A nanobody against a Campylobacter concisus methyltransferase

The starting design was a nanobody set against strand, helix and loop residues of a class I SAM-dependent methyltransferase from Campylobacter concisus. All structures and binding changes here came from a computational model, and none was measured.

Target sequence: MAVFESYYNDFYKELSKIDMQNNSFSKIEDMLPKLYGNEEFLDIGCGYGSVSYELIKKGFSVSGVEINNEALKVLLDRGFKIYKKDISESLNINERFNIVLLLDVLEHVFDPMRLLEESVKLINRDNNDINAGGGVYHN

Starting binder: EVQLVESGGGLVQAGESLRLSCAASGSISSFFQIGWYRQPPGKQREGVAAIFSNGDTYYAESVKGRFAISKANAKNTVYLQMNSLRPEDTAVYYCKVFLRLSSYWGQGTQVTVSS

This is the structural model for those sequences.
Amino acid sequence: MAVFESYYNDFYKELSKIDMQNNSFSKIEDMLPKLYGNEEFLDIGCGYGSVSYELIKKGFSVSGVEINNEALKVLLDRGFKIYKKDISESLNINERFNIVLLLDVLEHVFDPMRLLEESVKLINRDNNDINAGGGVYHN
Amino acid sequence: EVQLVESGGGLVQAGESLRLSCAASGSISSFFQIGWYRQPPGKQREGVAAIFSNGDTYYAESVKGRFAISKANAKNTVYLQMNSLRPEDTAVYYCKVFLRLSSYWGQGTQVTVSS
């Protein structure tokens, strides 16, 4: 376990460098609805958060779901509210969000339909302009 | 709105312990995420420890096994117990909390560890 854990941690350190260098919010900007400036986002399986960190820099509230400790270090430094959870299991999140993001995660989970169904339940459905464009957005 | 006040910093020798306190103006049972950060001289602020909404904790590798984060809801106070202090732990320490989706920072308390 110690040798495997060290190898695993080194792998994530290299991914962090690549992720930070290849960050492209523009890749998802066209899929998003009209934003009003105070939307609350959830990024499920956010990794190091490089895409949705652009939303934090623009002043949006962004929460992330992640379990990997190397990612948690970066997410904490980037100002994320973090749900430390394995996305292959039930999320049990008691909050609602305007926009839920599933970016490059559905192909990596055993039961993507369950994750999609859980994500839909996390959408804030209050009748207002912000939630008119709310929903689950995935690639 | 939440106000946070850190205390318990000071000058200590390497190997000694300090306990930082962060007194909150609101009920800390309502906080979703509680964290301690530090800013060493001339460096960027970095996360040290956190309690997440599910009760799990995070510790930076440099402090794991030496530092312990905790909270006392009845006292509206968050703690950082810092044992076996080293000169590289010298920093201004800040508490940060999330109330639902908004975050709040304290003003910081100086910790100086001499060799």

Numbering runs sequentially along each chain, without an antibody scheme. The binder's Gln33 hydrogen-bonded to the backbone of target Phe80 and Ile82, while framework residues Tyr37 and Gly47 met the target helix at Leu76 and Asp77. CDR2 covered target Leu72, Leu76, Ile82 and Lys84, and CDR3 reached Glu40, Phe80 and Lys81. Each mutant was made from the running best and compared with it.

The first mutant had histidine in place of the binder's Leu101, a CDR3 residue resting against target Glu40. This replacement was predicted to weaken binding. Histidine added a hydrogen bond to Glu40, but binder Phe98 lost contact with target Phe80. The polar gain apparently did not pay for the disturbed packing.

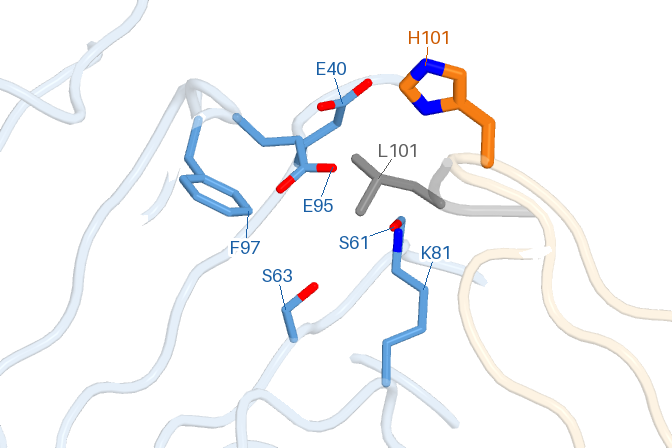
Histidine (orange) in place of Leu101 (gray), with target residues including Glu40 and Lys81 in blue. Here and below, any dashes link polar atoms that lie close in one sampled model; the description keeps to bonds found in a majority of the models.

Next came isoleucine in place of Phe52, which lay in CDR2 against target Ile82 and Lys84. With it applied, predicted binding was enhanced, and this became the running best. Isoleucine kept those contacts and reached target Leu76, while binder Asp56 gained a salt bridge to Lys84, though Arg100 lost its bridge to target Glu40. A compact, branched side chain probably fitted this hydrophobic patch better than a ring.

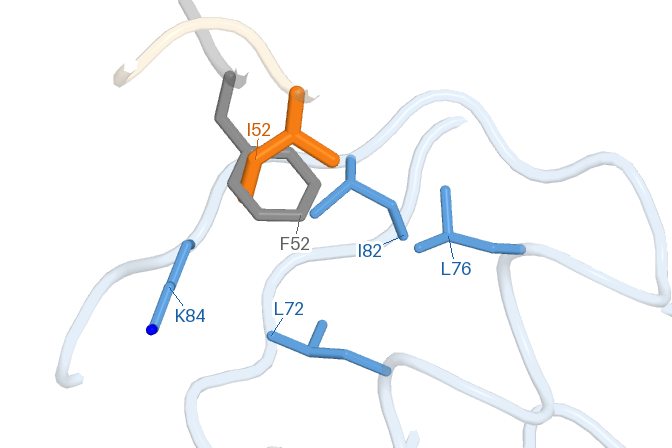
Isoleucine in place of Phe52, with target Leu76, Ile82 and Lys84.

Another mutant combined arginine in place of Ser53, arginine in place of Tyr58 and phenylalanine in place of Leu101. Ser53 grazed target Ile82, and Leu101 grazed Glu40 and Lys81. Tyr58 hydrogen-bonded to target Asn69 and Lys84 and covered Leu72 and Leu76. The model suggested much looser binding and could not place the binder reliably. Added positive charge near the target's lysines may have hurt, but no single replacement could be blamed.

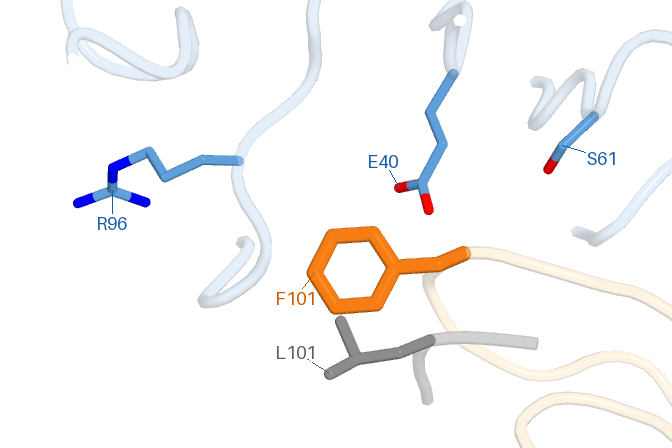
Phenylalanine in place of Leu101, overlaid on the earlier pose, with target Glu40, Ser61 and Arg96.

Threonine in place of Leu101 again altered the residue brushing target Glu40 and Lys81. Binding was predicted to weaken. Threonine brushed the same residues, and binder Leu99 gained a backbone hydrogen bond to Lys81, so the contacts did not explain the decline.

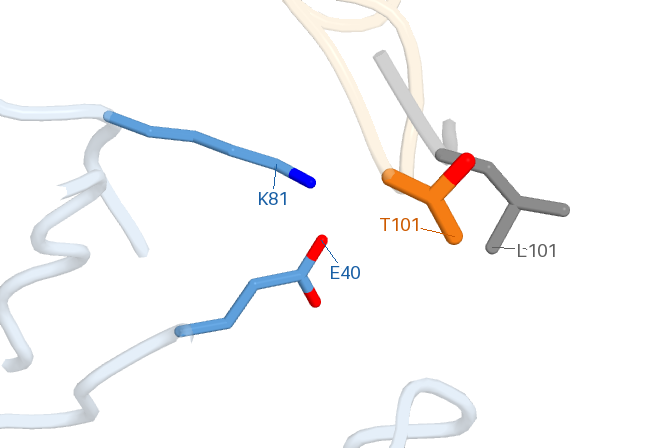
Threonine in place of Leu101, with the old binder overlaid on the new pose beside target Glu40 and Lys81.

The next mutant carried leucine in place of Tyr58, asparagine in place of Lys96 and histidine in place of Arg100. Tyr58 had the contacts just described, Lys96 skimmed target Gly79, and Arg100 now formed a salt bridge with target Glu95. With these applied, computed binding was reduced. Leucine kept Leu72 and Leu76 but lost the hydrogen bonds, asparagine made no lasting contact, and histidine gave up Glu95. Any of these losses might have contributed.

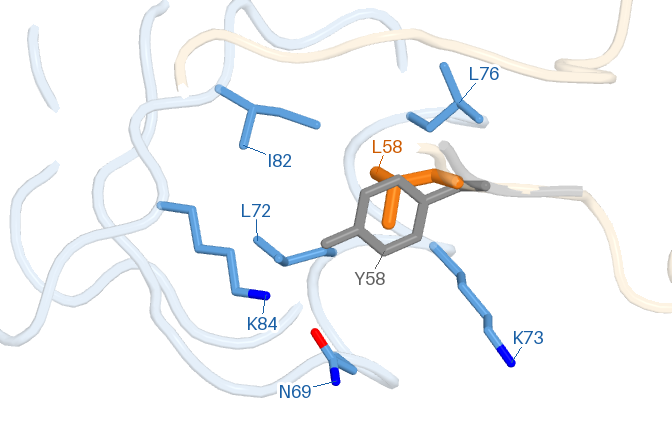
Leucine in place of Tyr58, with target Asn69, Leu72, Leu76 and Lys84.

Asparagine in place of Arg100 came alone, at the CDR3 position that paired with target Glu95 and hydrogen-bonded through its backbone to Lys81. The modeled complex suggested far looser binding. The backbone bond survived, but the contact with Glu95 vanished. Arginine's length and positive charge were probably what mattered.

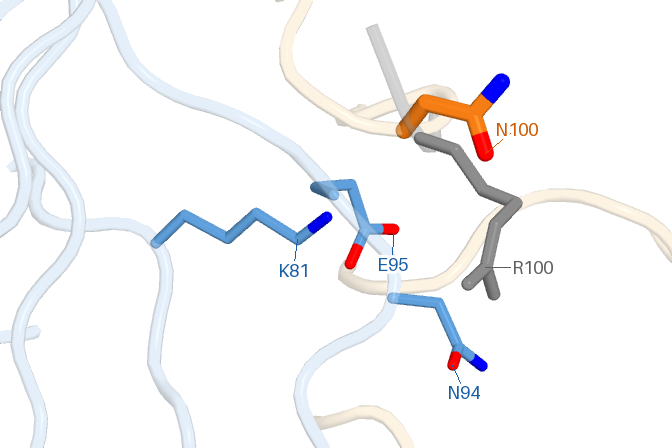
Asparagine in place of Arg100, with target Lys81, Asn94 and Glu95.

Then came aspartate in place of Phe32, valine in place of Ala50 and aspartate in place of Asn54. In CDR1, Phe32 leaned on target Lys81 and Tyr83; in CDR2, Ala50 touched Leu76 and Asn54 grazed Lys84. Together they were predicted to strengthen binding, and all were carried forward. Asp32 formed a salt bridge with Lys81, Val50 stayed against Leu76, and Asp54 remained peripheral. Binder Arg100 also regained its bridge to target Glu40. Better charge matching was a plausible reason, although no replacement was isolated.

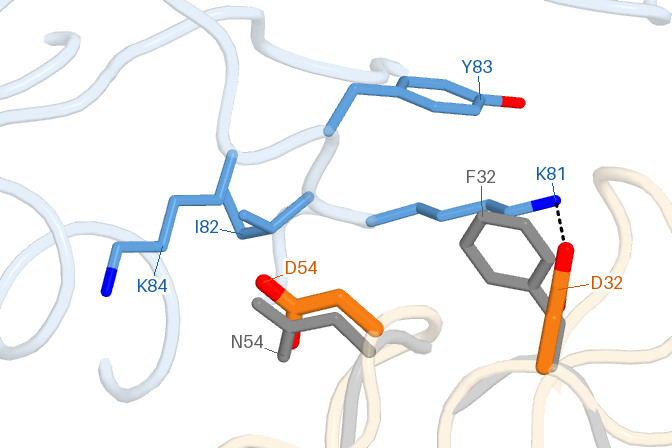
Aspartates in place of Phe32 and Asn54, with target Lys81, Tyr83 and Lys84.

Isoleucine in place of Tyr58 revisited the ring that covered target Leu72 and Leu76 and hydrogen-bonded to Asn69 and Lys84. With it applied, expected binding was enhanced, giving a new running best. Isoleucine dropped the hydrogen bonds but kept both leucines and added target Ile82. Binder Tyr37 also settled against Leu76 as Ile52 left it. Close hydrophobic fit seemed worth more here than tyrosine's polar contacts.

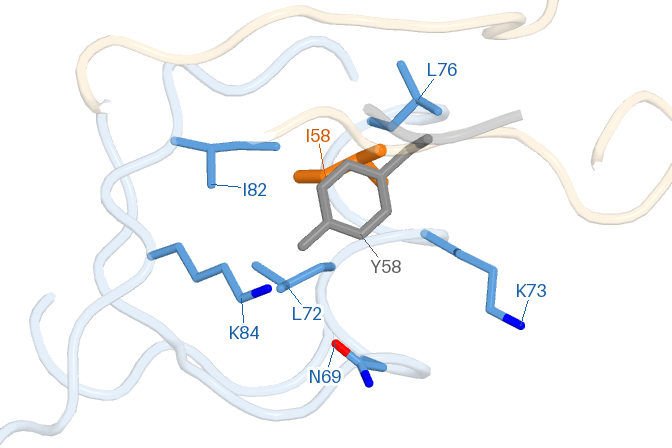
Isoleucine in place of Tyr58, with target Leu72, Leu76 and Ile82.

The following mutant had arginine in place of Asp32, glycine in place of Ser53 and tyrosine in place of Ile58. Asp32 paired with target Lys81, Ser53 skimmed Tyr83, and Ile58 covered Leu72, Leu76 and Ile82. The model suggested that binding loosened greatly. Arginine hardly reached Lys81, glycine made no stable contact, and tyrosine lay against Lys73 and Leu76, abandoning Leu72 and Ile82. Binder Glu61 also lost a salt bridge to target Lys73. Charge reversal and poorer packing probably both contributed.

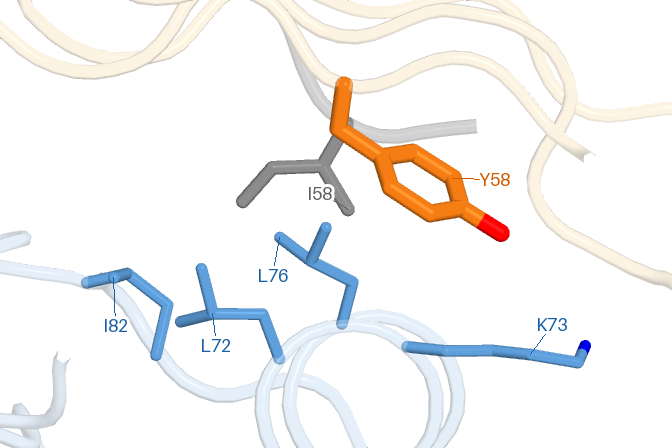
Tyrosine in place of Ile58, with target Leu72, Lys73, Leu76 and Ile82.

Tyrosine in place of Phe98 added a hydroxyl to a CDR3 ring lying against target Phe80 and Lys81. It was predicted to leave binding about as it was, and was not kept. The ring held its contacts and gained hydrogen bonds to the backbone of target Gly79 and Lys81. Those bonds may only have repaid the cost of stripping water from the polar groups.

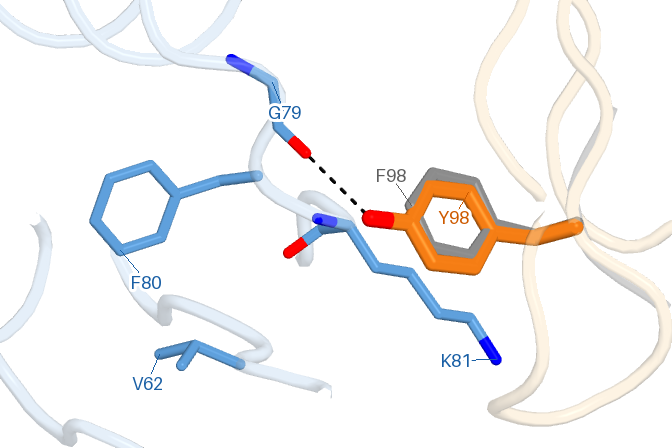
Tyrosine in place of Phe98, with target Gly79, Phe80 and Lys81.

Another mutant joined arginine in place of Asp32, threonine in place of Asp54 and aspartate in place of Leu101. Asp32 paired with target Lys81, Asp54 grazed Lys84, and Leu101 now nestled against Glu40, Lys81 and Phe97, with a backbone hydrogen bond to Ser61. With these applied, predicted binding fell sharply, and no dependable binding position emerged. Arginine near Lys81 and aspartate near Glu40 could each have been repelled, but their effects could not be separated.

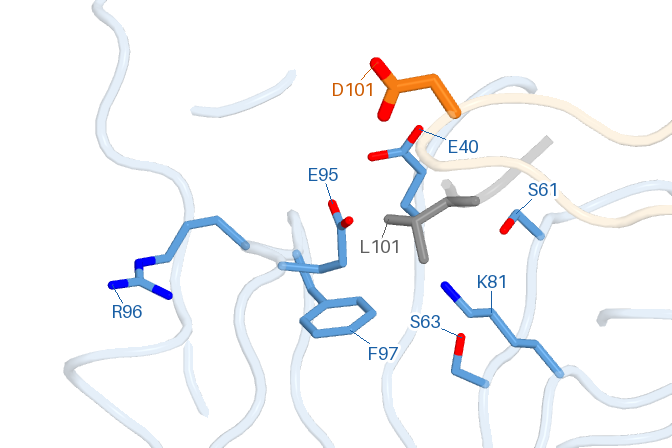
Aspartate in place of Leu101, overlaid on the earlier pose, with target Glu40, Lys81 and Phe97.

Phenylalanine in place of Leu101 was then tried alone, in that same niche by target Glu40, Lys81 and Phe97. The modeled complex suggested essentially unchanged binding, so leucine stayed. The ring kept Glu40, Phe97 and the Ser61 bond, and traded Lys81 for Glu95. The site apparently accepted either large hydrophobic residue. This cast suspicion on the arginines that had accompanied phenylalanine earlier, although the background differed.

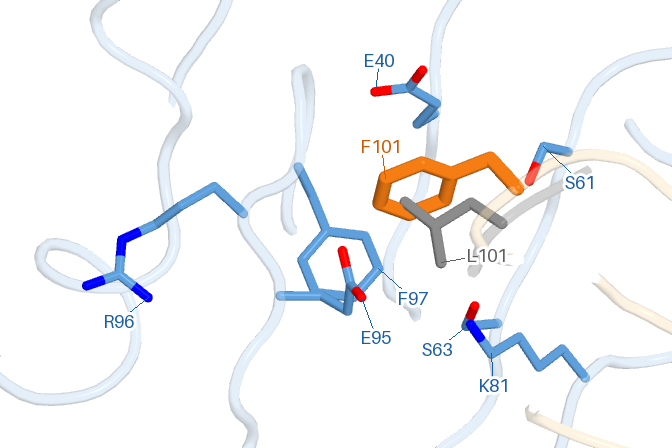
Phenylalanine in place of Leu101, with target Glu40, Ser61, Glu95 and Phe97.

Tryptophan in place of Ile52 enlarged the residue touching target Ile82 and Lys84. This replacement was predicted to weaken binding. Tryptophan hydrogen-bonded to the Ile82 backbone but lost Lys84, and binder Ile58 came away from target Leu76 and Ile82. The bulky ring probably crowded its neighbor, consistent with isoleucine's advantage over phenylalanine here.

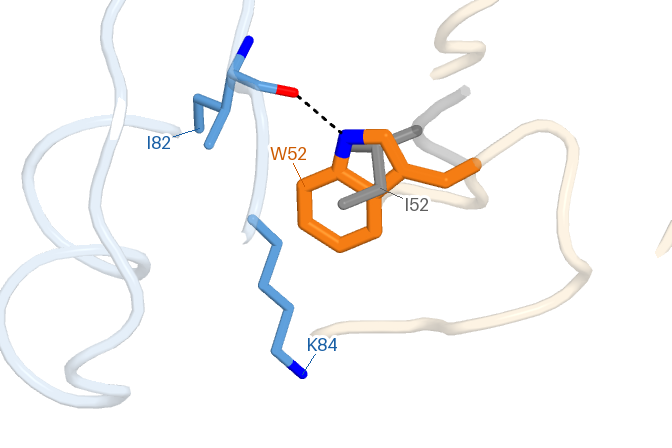
Tryptophan in place of Ile52, with target Ile82 and Lys84.

Next came aspartate in place of Gln33, leucine in place of Val50 and tyrosine in place of Arg100. Gln33 bonded to the backbone of target Phe80 and Ile82, Val50 touched Leu76, and Arg100 paired with Glu95. With these applied, computed binding was greatly reduced. Aspartate lost the Phe80 bond and tyrosine lost Glu95, though leucine gained Ile82. Removing arginine had been costly on its own and might have sufficed, but the other replacements could have contributed.

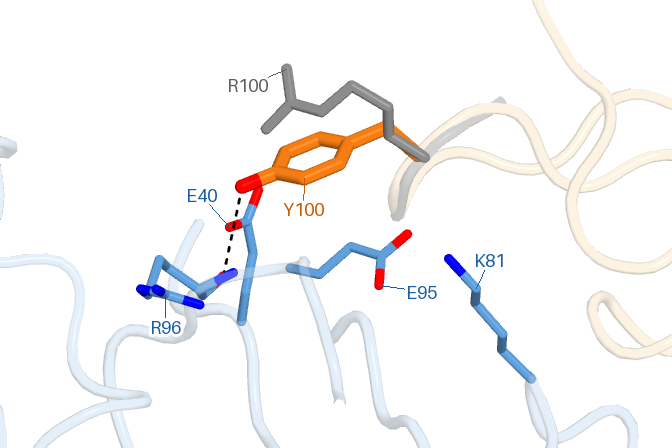
Tyrosine in place of Arg100, with target Glu40, Lys81 and Glu95.

Glycine in place of Ser53, this time alone, removed a side chain that skimmed target Tyr83. The model suggested little change in binding, and serine stayed. Glycine made no persistent contact, so there was probably little to lose. The earlier mutant containing this glycine therefore more likely suffered from its replacements at 32 and 58.

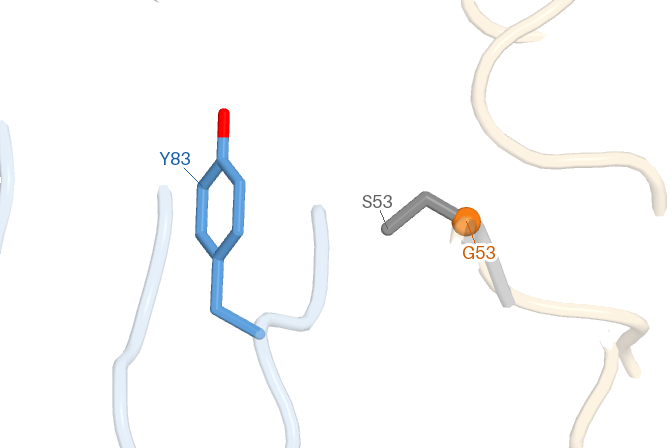
Glycine in place of Ser53, with target Tyr83.

The overall best design carried Asp32, Val50, Ile52, Asp54 and Ile58. It was predicted to bind far better than the start, through a confidently modeled interface.

Final binder: EVQLVESGGGLVQAGESLRLSCAASGSISSFDQIGWYRQPPGKQREGVAVIISDGDTIYAESVKGRFAISKANAKNTVYLQMNSLRPEDTAVYYCKVFLRLSSYWGQGTQVTVSS

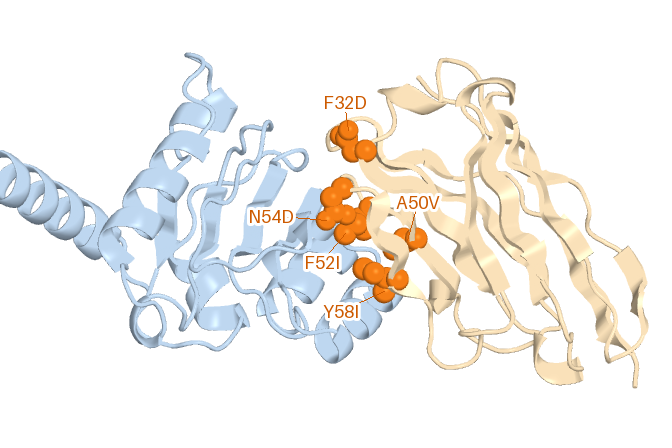
The final complex, with the target pale blue, the binder pale orange and side chains that differ from the start as orange spheres.

For this target, the predictions favored compact, branched hydrophobic residues over the patch formed by Leu72, Leu76 and Ile82, particularly isoleucine at binder positions 52 and 58, where the aromatic rings tried did worse. Around that patch they favored complementary charges, with the clearest evidence for binder Arg100 facing target Glu95. The binder's Asp32, Asp56 and Glu61 met target Lys81, Lys84 and Lys73 respectively, although none was tested alone.

The modeled interface also relied on binder Gln33 and Tyr37 hydrogen-bonding to the target backbone, and accepted phenylalanine or tyrosine at 98 and leucine or phenylalanine at 101. The predictions argued against removing Arg100, against polar residues at 101 and, less directly, against arginine near the target's lysines. An added hydrogen bond did not by itself improve predicted binding, especially when nearby packing was lost.